The target is a PadR family transcriptional regulator from Oscillospiraceae.

Target sequence: MSIKGSFKKGSLDMLVLALLTSGDKYGYEISQAIGERGSSVLRLPEGSLYPTLYRLEKDGHISSYRKQVGERRMRIYYHLEATGAEKLTELIEEYNAVNEAIQKILSGLGE

Starting antibody Fv, with heavy (H:) and light (L:) chains each numbered sequentially: VH: DVQLQESGPSLVKPSQTLSLTCSVTGDSITDDIWSWIRKFPGNRLEYMGFVEDGGFIFYNPSLKSRISITRDTSKNQYYLDLNSVTTEDTATYYCANDGTGYWGQGTLVTVSA VL: DIVLTQSPATLSVTPGNSVSLSCRASQSIKKHLHWYQQKSHESPRLLIKYASTLASGIPSRFSGSGSGTDFTLSINSVETEDFGMYFCQQLGSRNLTFGGGTKLEIK

A model of the two together, with the target as the first chain:
Amino acid sequence: MSIKGSFKKGSLDMLVLALLTSGDKYGYEISQAIGERGSSVLRLPEGSLYPTLYRLEKDGHISSYRKQVGERRMRIYYHLEATGAEKLTELIEEYNAVNEAIQKILSGLGE
Amino acid sequence: DVQLQESGPSLVKPSQTLSLTCSVTGDSITDDIWSWIRKFPGNRLEYMGFVEDGGFIFYNPSLKSRISITRDTSKNQYYLDLNSVTTEDTATYYCANDGTGYWGQGTLVTVSA
Amino acid sequence: DIVLTQSPATLSVTPGNSVSLSCRASQSIKKHLHWYQQKSHESPRLLIKYASTLASGIPSRFSGSGSGTDFTLSINSVETEDFGMYFCQQLGSRNLTFGGGTKLEIK
């Protein structure tokens, strides 16, 4: 697994949880939001979103349900649970701490 | 009116791949949730998986290593492949649309030597 | 996976009497539960959506109630056409699960 691939795998949980803080979303909507907001750097590997959603749900951080949309359509929506919000805070703190430490090391290159 | 119809072989030998087609009329399969469900002898129902908006696919974890669901939007069809079947895969297979709650007629697939 | 337990397994009733069928979920699914009827040699037919909403074309003698983990399908004044299997289905997770069914038969 490349460095870029390892970073994406470790970050996808955080990004999914973050997107759900603004309200319940269905899977395609989550995928599009990551692609749009993450530009080409964060393009999802095909099939990576499903395993992440399943794991987060299994761990109790999100829940899913089928919602009737209009008269004839159904979509699967994902909801951020309280433990998911706590997990998100933890993931953001860890990410920022690691990123800050890395940036300090890298900034020494320009000295 | 949405209508779903399963087609494929009624007899499959052990270790082979069971392949079924769901033909959909009256609506496009590019939206909503389109699923495969099977009913075992003894009336137990098992949800196998689905394809949804954007082409996202879900597989029941109990089948994950053996199942494949694909679609052809130009033919308005979606497909089930179940690899390495055994006699325990003998069941009536249904395709279904989750939004309307409509199921196809079902097709009995027997796995036997 | 969310386990749905239906009871009783078989329910014998004289036409004209009323019955209630039970479905219990292993964890809360709020109101994300459907009820299906399946008669011999037929495909399942959706009766009740989201615990309590009657599906299109279903007679008003059918009704559903409950939320969380305990759900009930009620049939007022059972008719001869109502005999068959009844399944609950949960929609509160990505992996849908079904109850084991209740067979409604003539007494």
């Amino acid at each position: 697994m490349s460095i870029k691939g390892s970073f994406k795998k470790g970050s996808l949980d955080m990004l999914v949880l973050a997107l759900l803080t603004s309200g319940d979303k269905y899977g395609y909507e989550i995928s599009q939001a990551i692609g749009e907001r993450g530009s080409s750097v964060l393009r999802l590997p095909e099939g990576s979103l499903y395993p992440t959603l399943y794991r987060l749900e299994k761990d109790g951080h999100i829940s899913s349900y089928r919602k009737q949309v209009g008269e004839r359509r159904m979509r699967i929506y994902y909801h951020l649970e309280a433990t998911g919000a706590e997990k998100l805070t933890e993931l953001i703190e860890e990410y920022n701490a690691v990123n800050e430490a890395i940036q300090k090391i890298l900034s020494g290159l320009g000295e | 009116d949405v209508q779903l119809q399963e087609s494929g072989p009624s007899l499959v030998k052990p270790s082979q791949t069971l392949s079924l087609t769901c033909s959909v009329t009256g609506d496009s399969i590019t939206d909503d949730i389109w699923s495969w469900i099977r009913k075992f002898p003894g009336n137990r129902l098992e949800y196998m998986g689905f394809v949804e908006d954007g082409g996202f696919i879900f597989y029941n974890p109990s089948l994950k290593s053996r199942i494949s669901i694909t679609r052809d939007t130009s033919k308005n069809q979606y497909y089930l492949d179940l690899n390495s079947v055994t006699t325990e895969d003998t069941a009536t297979y249904y395709c279904a649309n989750d939004g309307t709650g409509y199921w196809g007629q079902g097709t009995l697939v027997t796995v036997s030597a | 996976d969310i386990v749905l337990t239906q009871s009783p397994a078989t329910l014998s009733v004289t036409p004209g009497n009323s019955v209630s069928l039970s479905c219990r979920a292993s964890q809360s699914i709020k109101k994300h539960l459907h009820w299906y009827q399946q008669k011999s040699h037929e495909s399942p037919r959706l009766l009740i959506k989201y615990a309590s909403t009657l599906a299109s074309g279903i007679p008003s003698r059918f009704s559903g109630s409950g939320s969380g983990t305990d759900f009930t399908l009620s049939i007022n004044s059972v008719e001869t056409e109502d005999f068959g299997m009844y399944f609950c289905q949960q929609l509160g997770s990505r992996n849908l699960t079904f109850g084991g069914g209740t067979k409604l038969e003539i007494k």

All structures and binding outcomes here come from computation rather than measurement.

## Trial 1

H:Gly54Asp + L:Arg94His makes predicted binding stronger and becomes the current lead. In CDR-H2, aspartate hydrogen-bonds to target Tyr50, where glycine only grazed target Tyr28. In CDR-L3, histidine retains arginine's hydrogen bonds, adds bonds to target Glu57, and exchanges packing against target Tyr50 for the helical residues Leu53, Tyr54 and Glu57 (unprefixed residues are always the target's). Fuller engagement of this helix may explain the gain, though neither mutation is tested alone.

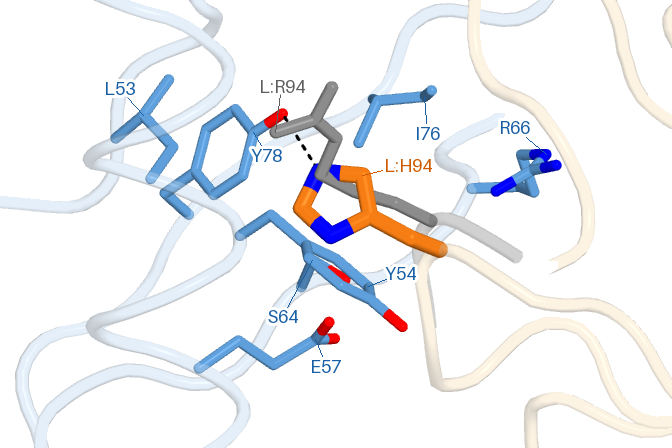
L:Arg94His, with the old side chain gray, the new one orange, and target residues including Tyr54, Glu57 and Tyr78 blue. Here and below, any dashes link polar atoms that lie close in one sampled model; the text goes by what most predictions agree on, which may be fewer bonds.

## Trial 2

The H:Asp27Glu + L:Ser93Thr variant is predicted to be less able to bind the target. The longer CDR-H1 acid moves its salt bridge from Arg73 to Arg72, while threonine preserves the CDR-L3 backbone bonds to Ser64 and Arg66. The cost may lie at Gln68, which gains a bond to L:Lys49 but loses its bond to H:Gly99 and its packing with L:Tyr50.

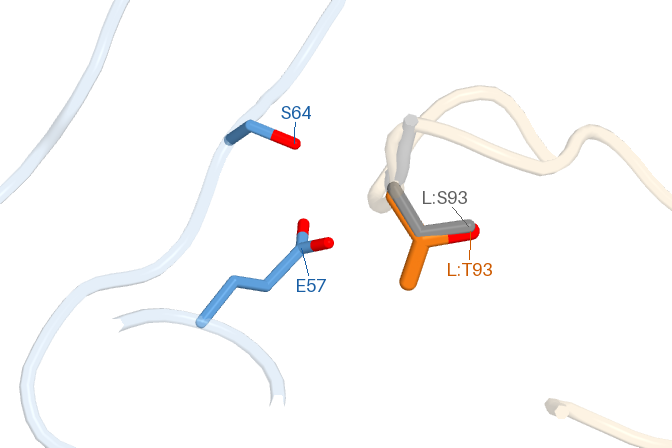
L:Ser93Thr beside target Glu57 and Ser64.

## Trial 3

Introducing H:Asp53Glu is expected to leave binding about the same, so the current lead stands. Glutamate keeps the CDR-H2 salt bridge to Arg75 and also reaches Arg73, but the added charge pairing brings no evident benefit.

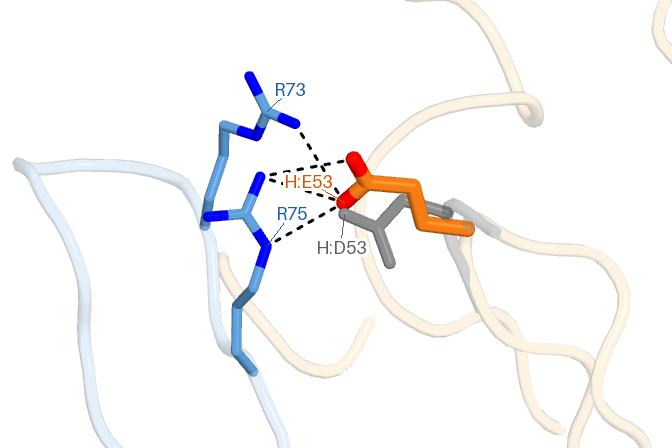
H:Asp53Glu with target Arg73 and Arg75.

## Trial 4

With H:Ile33Val + L:Ser93Pro, binding is expected to fall far below that of the current lead. No reliable complex emerges, so only the old contacts offer clues. Valine may shrink the hydrophobic surface that H:Ile33 lays against Met74, Arg75 and Ile76. Proline, which restricts the backbone and lacks an amide hydrogen, could disrupt the pairing of L:Ser93 with the target strand at Ser64.

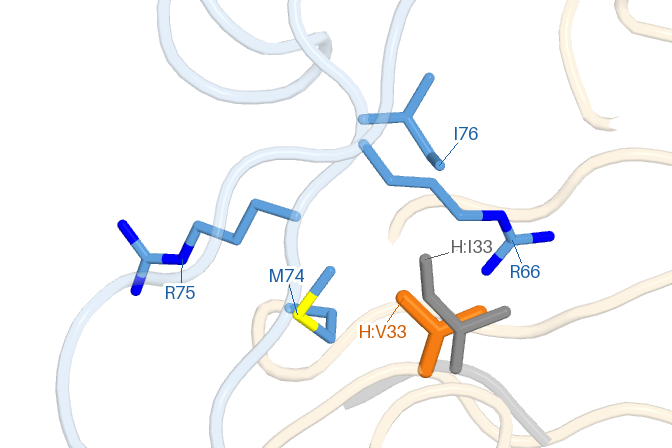
H:Ile33Val with target Arg66, Met74, Arg75 and Ile76.

## Trial 5

The computed verdict on H:Asp54Glu + H:Phe56Asn + L:Leu96Phe is that it strongly destabilizes binding. The variant cannot be placed on the target with confidence. In the current lead, H:Asp54 bonds to Tyr50, H:Phe56 rests against it, and L:Leu96 lies against Arg66. Disturbance around Tyr50 and crowding at Arg66 are both plausible causes.

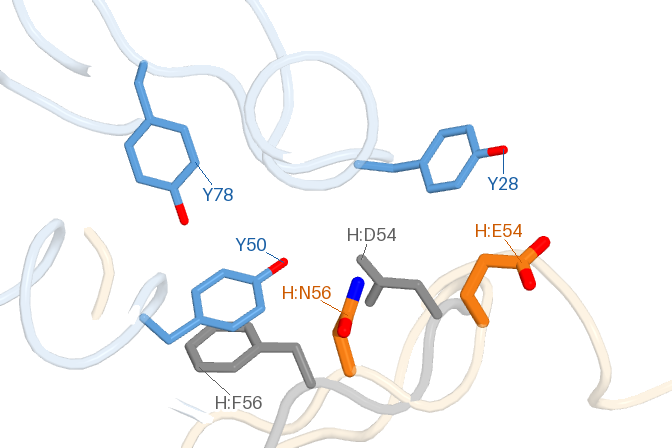
H:Asp54Glu + H:Phe56Asn near target Tyr28, Tyr50 and Tyr78.

## Trial 6

According to the model, H:Asp32Glu + H:Phe56Trp + H:Asp98Gln likely diminishes binding. H:Glu32 lies against Arg72, giving up Arg73 and the bond to the Met74 backbone. Neutral glutamine in CDR-H3 forfeits the salt bridge to Arg66. These losses may outweigh anything tryptophan offers by touching Ile76 as well as Tyr50.

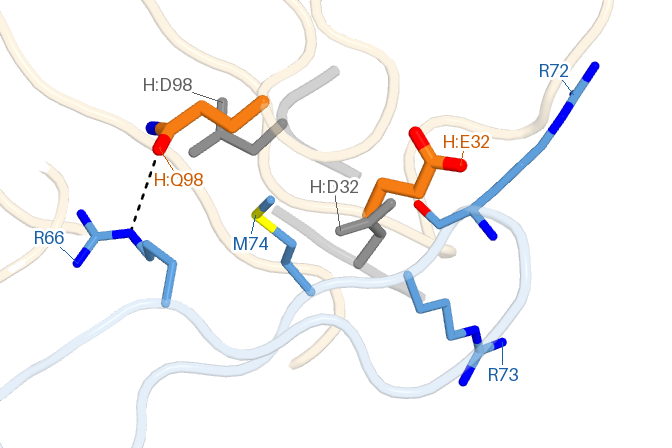
H:Asp32Glu + H:Asp98Gln with target Arg66, Arg72, Arg73 and Met74.

## Trial 7

L:Leu91Tyr + L:His94Thr makes predicted binding much weaker. Tyrosine holds the contacts with Arg66 but loses leucine's contact with Met74. Threonine still bonds to Glu57 and Ser64, yet lacks histidine's packing against the helix and its bonds to Arg66 and Tyr78. The bonds from H:Asp54 to Tyr50 and H:Gly99 to Gln68 also disappear, suggesting a disturbance beyond CDR-L3.

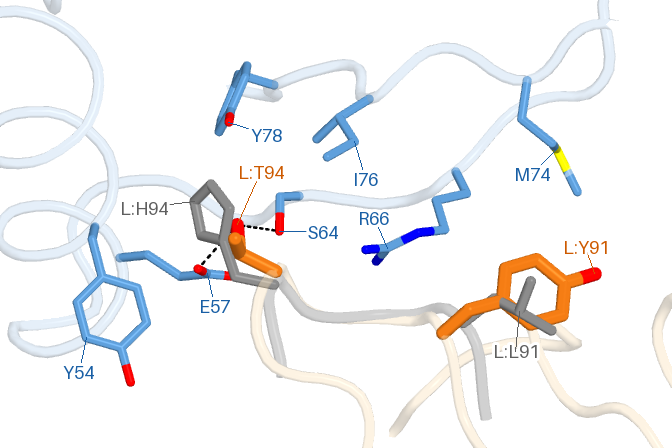
L:Leu91Tyr + L:His94Thr with target Glu57, Ser64, Arg66, Met74 and Tyr78.

## Trial 8

The H:Phe50Tyr + H:Gly99Tyr variant is predicted to be far less able to bind, and its placement is uncertain. In the current lead, H:Phe50 of CDR-H2 sits against Arg66 and Ile76, and the H:Gly99 backbone in CDR-H3 bonds to Gln68. There may be no room for an added hydroxyl at the first site or a whole ring at the second.

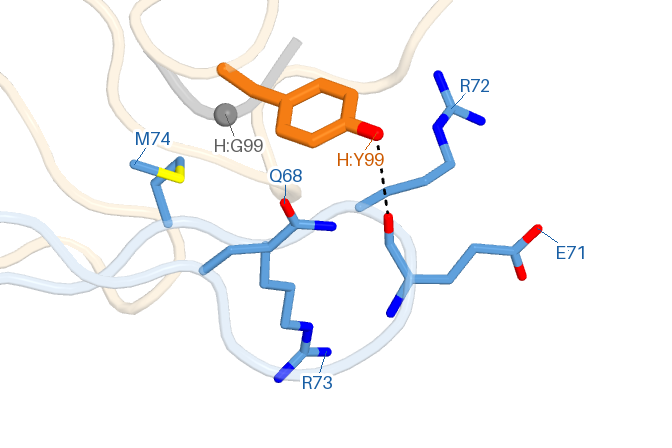
H:Gly99Tyr near target Gln68, Arg72 and Met74.

## Trial 9

Introducing H:Asp31Asn + L:Leu91Trp is expected to lower binding sharply, and yields no dependable bound structure. Asparagine removes the CDR-H1 charge that paired with Arg73 and Arg75. Tryptophan may be too large for leucine's place against Arg66 and Met74. Either could account for the loss.

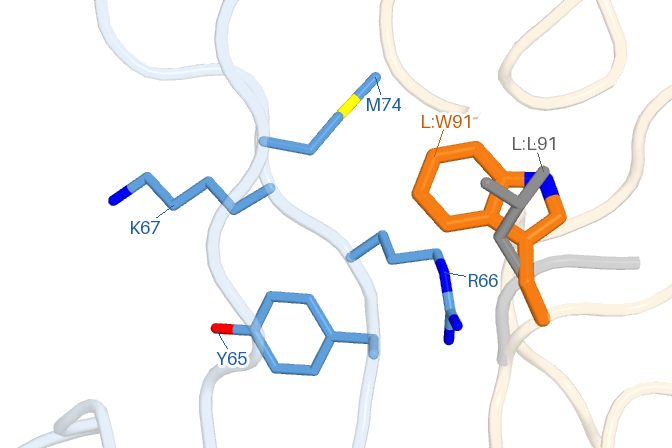
L:Leu91Trp with target Tyr65, Arg66, Lys67 and Met74.

## Trial 10

With H:Phe50Trp + L:Leu91Thr + L:Leu96Tyr, binding is expected to decrease greatly relative to the current lead. All three original side chains lie against Arg66. Enlarging two and making the other small and polar probably spoils the fit around this arginine, although the new geometry is too uncertain to confirm it.

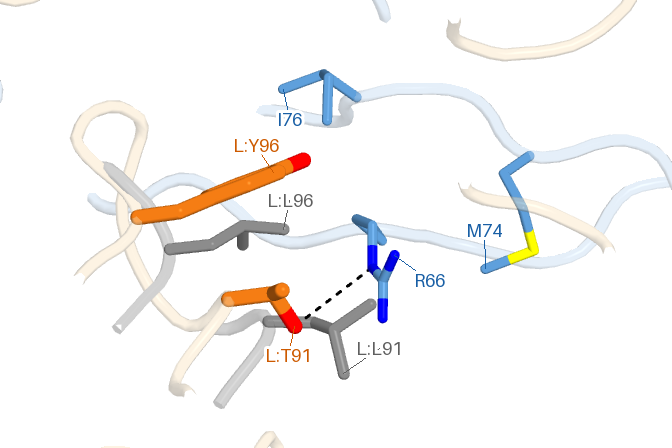
L:Leu91Thr + L:Leu96Tyr near target Arg66, Met74 and Ile76.

## Trial 11

H:Thr100Gln is computed to be roughly neutral for binding and is not retained. Both polar side chains rest against Arg72 in a target loop, suggesting that this CDR-H3 position tolerates some extra length.

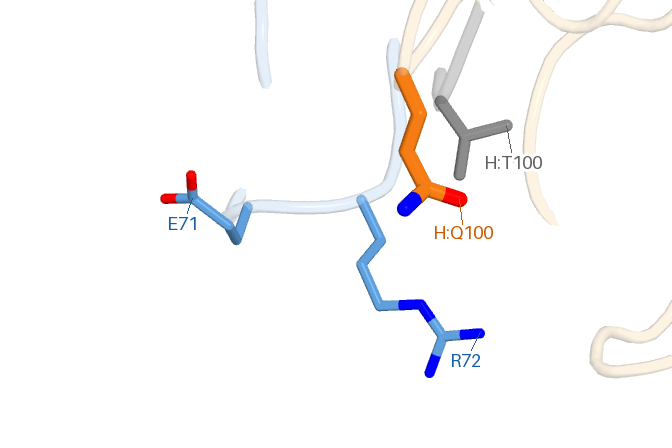
H:Thr100Gln beside target Glu71 and Arg72.

## Trial 12

The model indicates that H:Asp98Glu likely enhances binding, and it joins the current lead. Glutamate keeps the Arg66 salt bridge, and its extra methylene apparently lets it pack against Met74 as well. Elsewhere, L:Tyr50 releases Met74 and L:His94 gains contact with Ile76. Because the mutation stands alone, the improvement can be assigned to it.

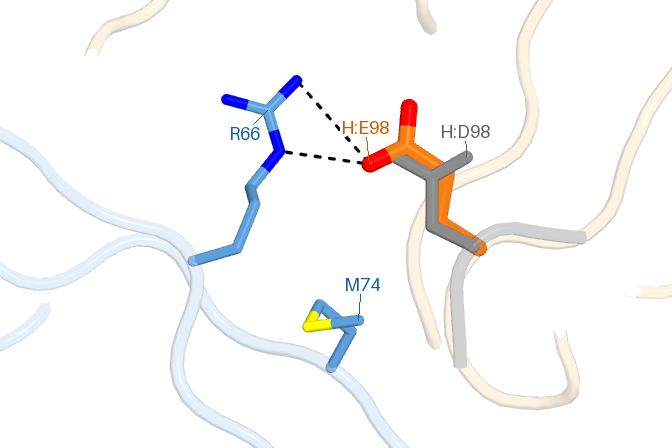
H:Asp98Glu with target Arg66 and Met74.

## Trial 13

H:Asp54Gly + H:Phe56Leu + H:Gly99His makes modelled binding far weaker. Glycine gives up the bond to Tyr50, although H:Glu52 supplies another, and leucine touches Gly27, Tyr28 and Tyr50. Histidine replaces the backbone bond to Gln68 with packing against Gln68 and Arg72 and a bond to the Glu71 backbone. Meanwhile, H:Tyr47 and L:Tyr50 lose their bonds to Arg66 and L:His32 leaves Tyr65, so the new contacts seem to come at the expense of that strand.

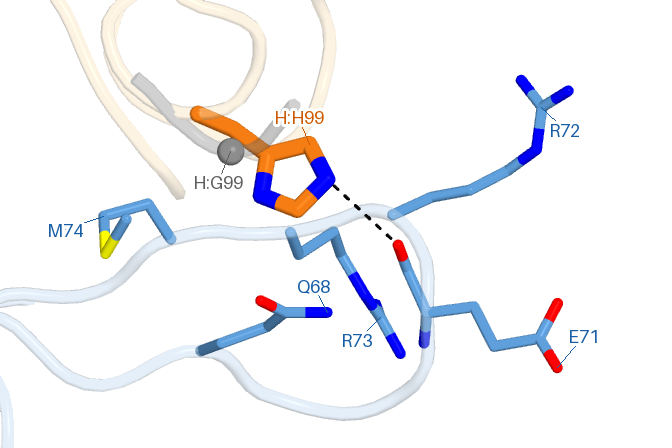
H:Gly99His with target Gln68, Glu71 and Arg72.

## Trial 14

The L:Gly92Ile variant is predicted to bind less well. Glycine in CDR-L3 only brushes Ser64 and Tyr65, and isoleucine gains no substantial contact. Instead, L:His32 loses Tyr65, H:Phe58 loses Tyr54, and L:Tyr50 loses its bond to the Gln68 backbone. The branched side chain probably shifts how the surrounding loops sit.

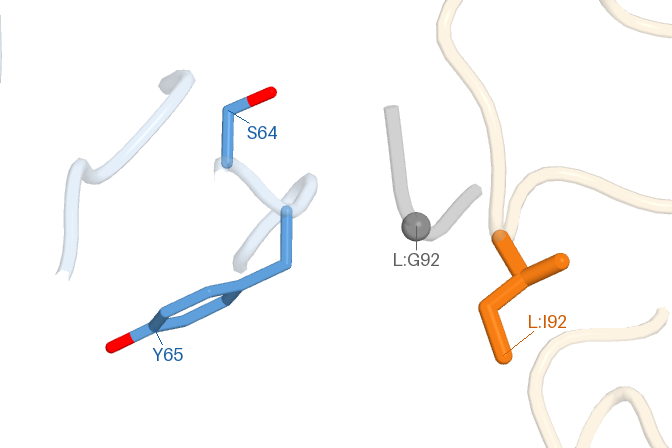
L:Gly92Ile beside target Ser64 and Tyr65.

## Trial 15

Introducing H:Asp53Ser + L:Tyr50Phe is expected to leave binding essentially intact, and the current lead is unchanged. Serine drops the Arg75 salt bridge. In CDR-L2, phenylalanine loses tyrosine's bonds to the Arg66 and Gln68 backbone but extends its packing to Lys67 and Met74. Either that packing compensates or the lost polar contacts contribute little.

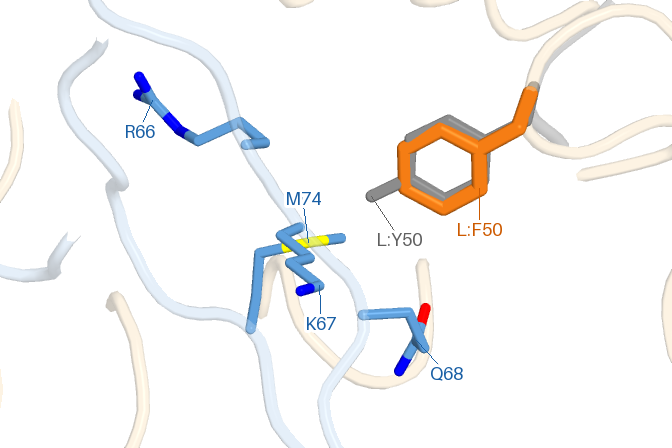
L:Tyr50Phe with target Arg66, Lys67, Gln68 and Met74.

## Trial 16

With H:Trp34Tyr + H:Glu52Asn + H:Asp53Glu, binding is expected to increase, and all three enter the current lead. H:Asn52 hydrogen-bonds to Tyr50, which its predecessor scarcely reached. H:Glu53 adds packing to the Arg75 salt bridge, and the H:Asp31 backbone gains bonds to Arg73 and Arg75. Since H:Asp53Glu alone was neutral earlier, the gain probably depends on its companions. Neither H:Trp34 nor H:Tyr34 consistently touches the target, so any effect there is likely indirect.

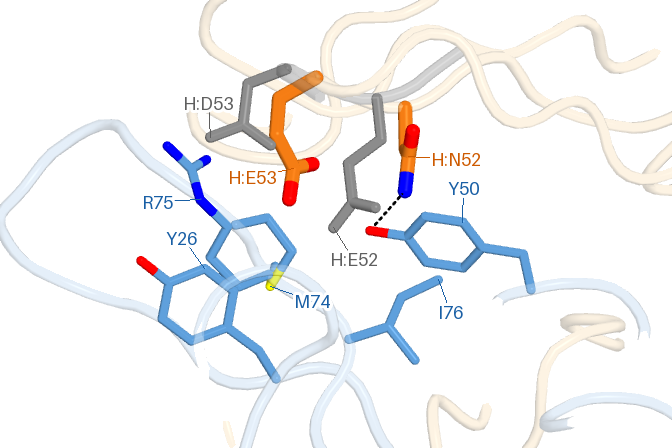
H:Glu52Asn + H:Asp53Glu with target Tyr50, Arg75 and Ile76.

## Trial 17

The prediction for L:Ser93Gly + L:Asn95Leu is approximately neutral, and the pair is not kept. Glycine preserves the backbone bonds to Ser64 and Arg66, suggesting that the serine side chain is dispensable. Neither L:Asn95 nor L:Leu95 makes lasting target contact. H:Asp32 gains a salt bridge to Arg73, perhaps offsetting contacts lost at Arg72 and Tyr54.

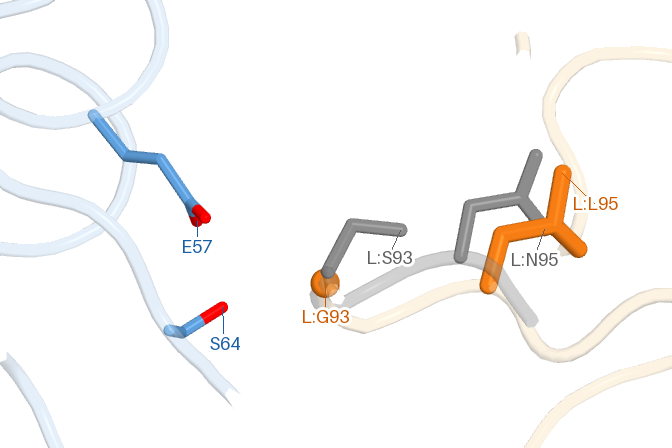
L:Ser93Gly + L:Asn95Leu near target Glu57 and Ser64.

## Trial 18

By the model's account, H:Glu98Asp + H:Gly99Ala + L:His94Lys likely diminishes binding severely. Aspartate keeps Arg66 but loses Met74, reversing an earlier improvement. Alanine touches Arg73 and Met74 but lacks the backbone bond to Gln68. Lysine forms a salt bridge with Glu57 while abandoning Tyr54 and Tyr78, aromatic neighbours that a histidine ring probably suits better.

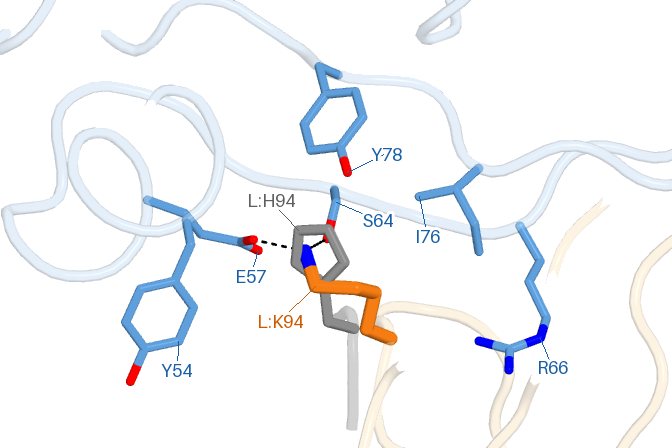
L:His94Lys with target Tyr54, Glu57, Ile76 and Tyr78.

## The resulting design

The best design is that of trial 16, which is predicted to bind far better than the starting Fv. It carries H:Trp34Tyr + H:Glu52Asn + H:Asp53Glu + H:Gly54Asp + H:Asp98Glu + L:Arg94His.

Final sequence: VH: DVQLQESGPSLVKPSQTLSLTCSVTGDSITDDIYSWIRKFPGNRLEYMGFVNEDGFIFYNPSLKSRISITRDTSKNQYYLDLNSVTTEDTATYYCANEGTGYWGQGTLVTVSA VL: DIVLTQSPATLSVTPGNSVSLSCRASQSIKKHLHWYQQKSHESPRLLIKYASTLASGIPSRFSGSGSGTDFTLSINSVETEDFGMYFCQQLGSHNLTFGGGTKLEIK

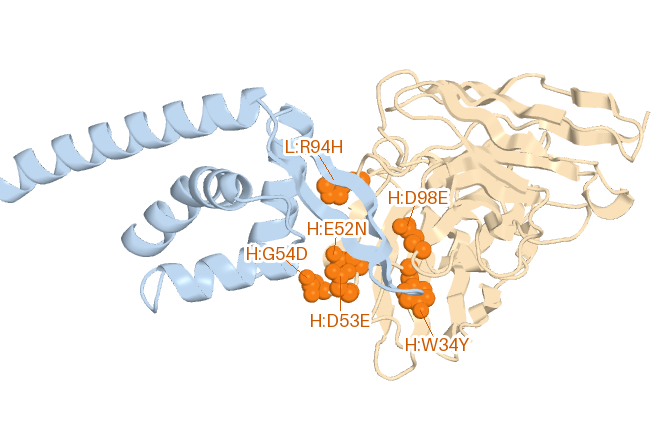
The final complex, with the target pale blue, the binder pale orange and side chains that differ from the start as orange spheres.

The predictions favor a binder that follows the target strand from Ser64 to Gln68 and surrounds Arg66. The backbones of L:Leu91 and L:Ser93 pair with this strand, H:Tyr47 bonds to the arginine, and H:Phe50, L:Leu91 and L:Leu96 give it nonpolar neighbours. The best-isolated gain is H:Glu98, an acid long enough to engage both Arg66 and Met74.

On the target's helical face, the favored combination is a hydrogen-bonding ring at L:His94, short polar side chains at H:Asn52 and H:Asp54, and aromatic packing from H:Phe56 and H:Phe58. The basic patch of Arg72, Arg73 and Arg75 is met by the acids H:Asp27, H:Asp31 and H:Glu53, with hydrophobic H:Ile33 alongside, although an extra salt bridge there need not help.

The predictions argue against bulk at L:Gly92. Less certainly, because these mutations came in groups, they also argue against a side chain at H:Gly99, proline in place of L:Ser93, neutralizing H:Asp31 or H:Glu98, replacing L:His94 or H:Phe56, and resizing the nonpolar side chains around Arg66.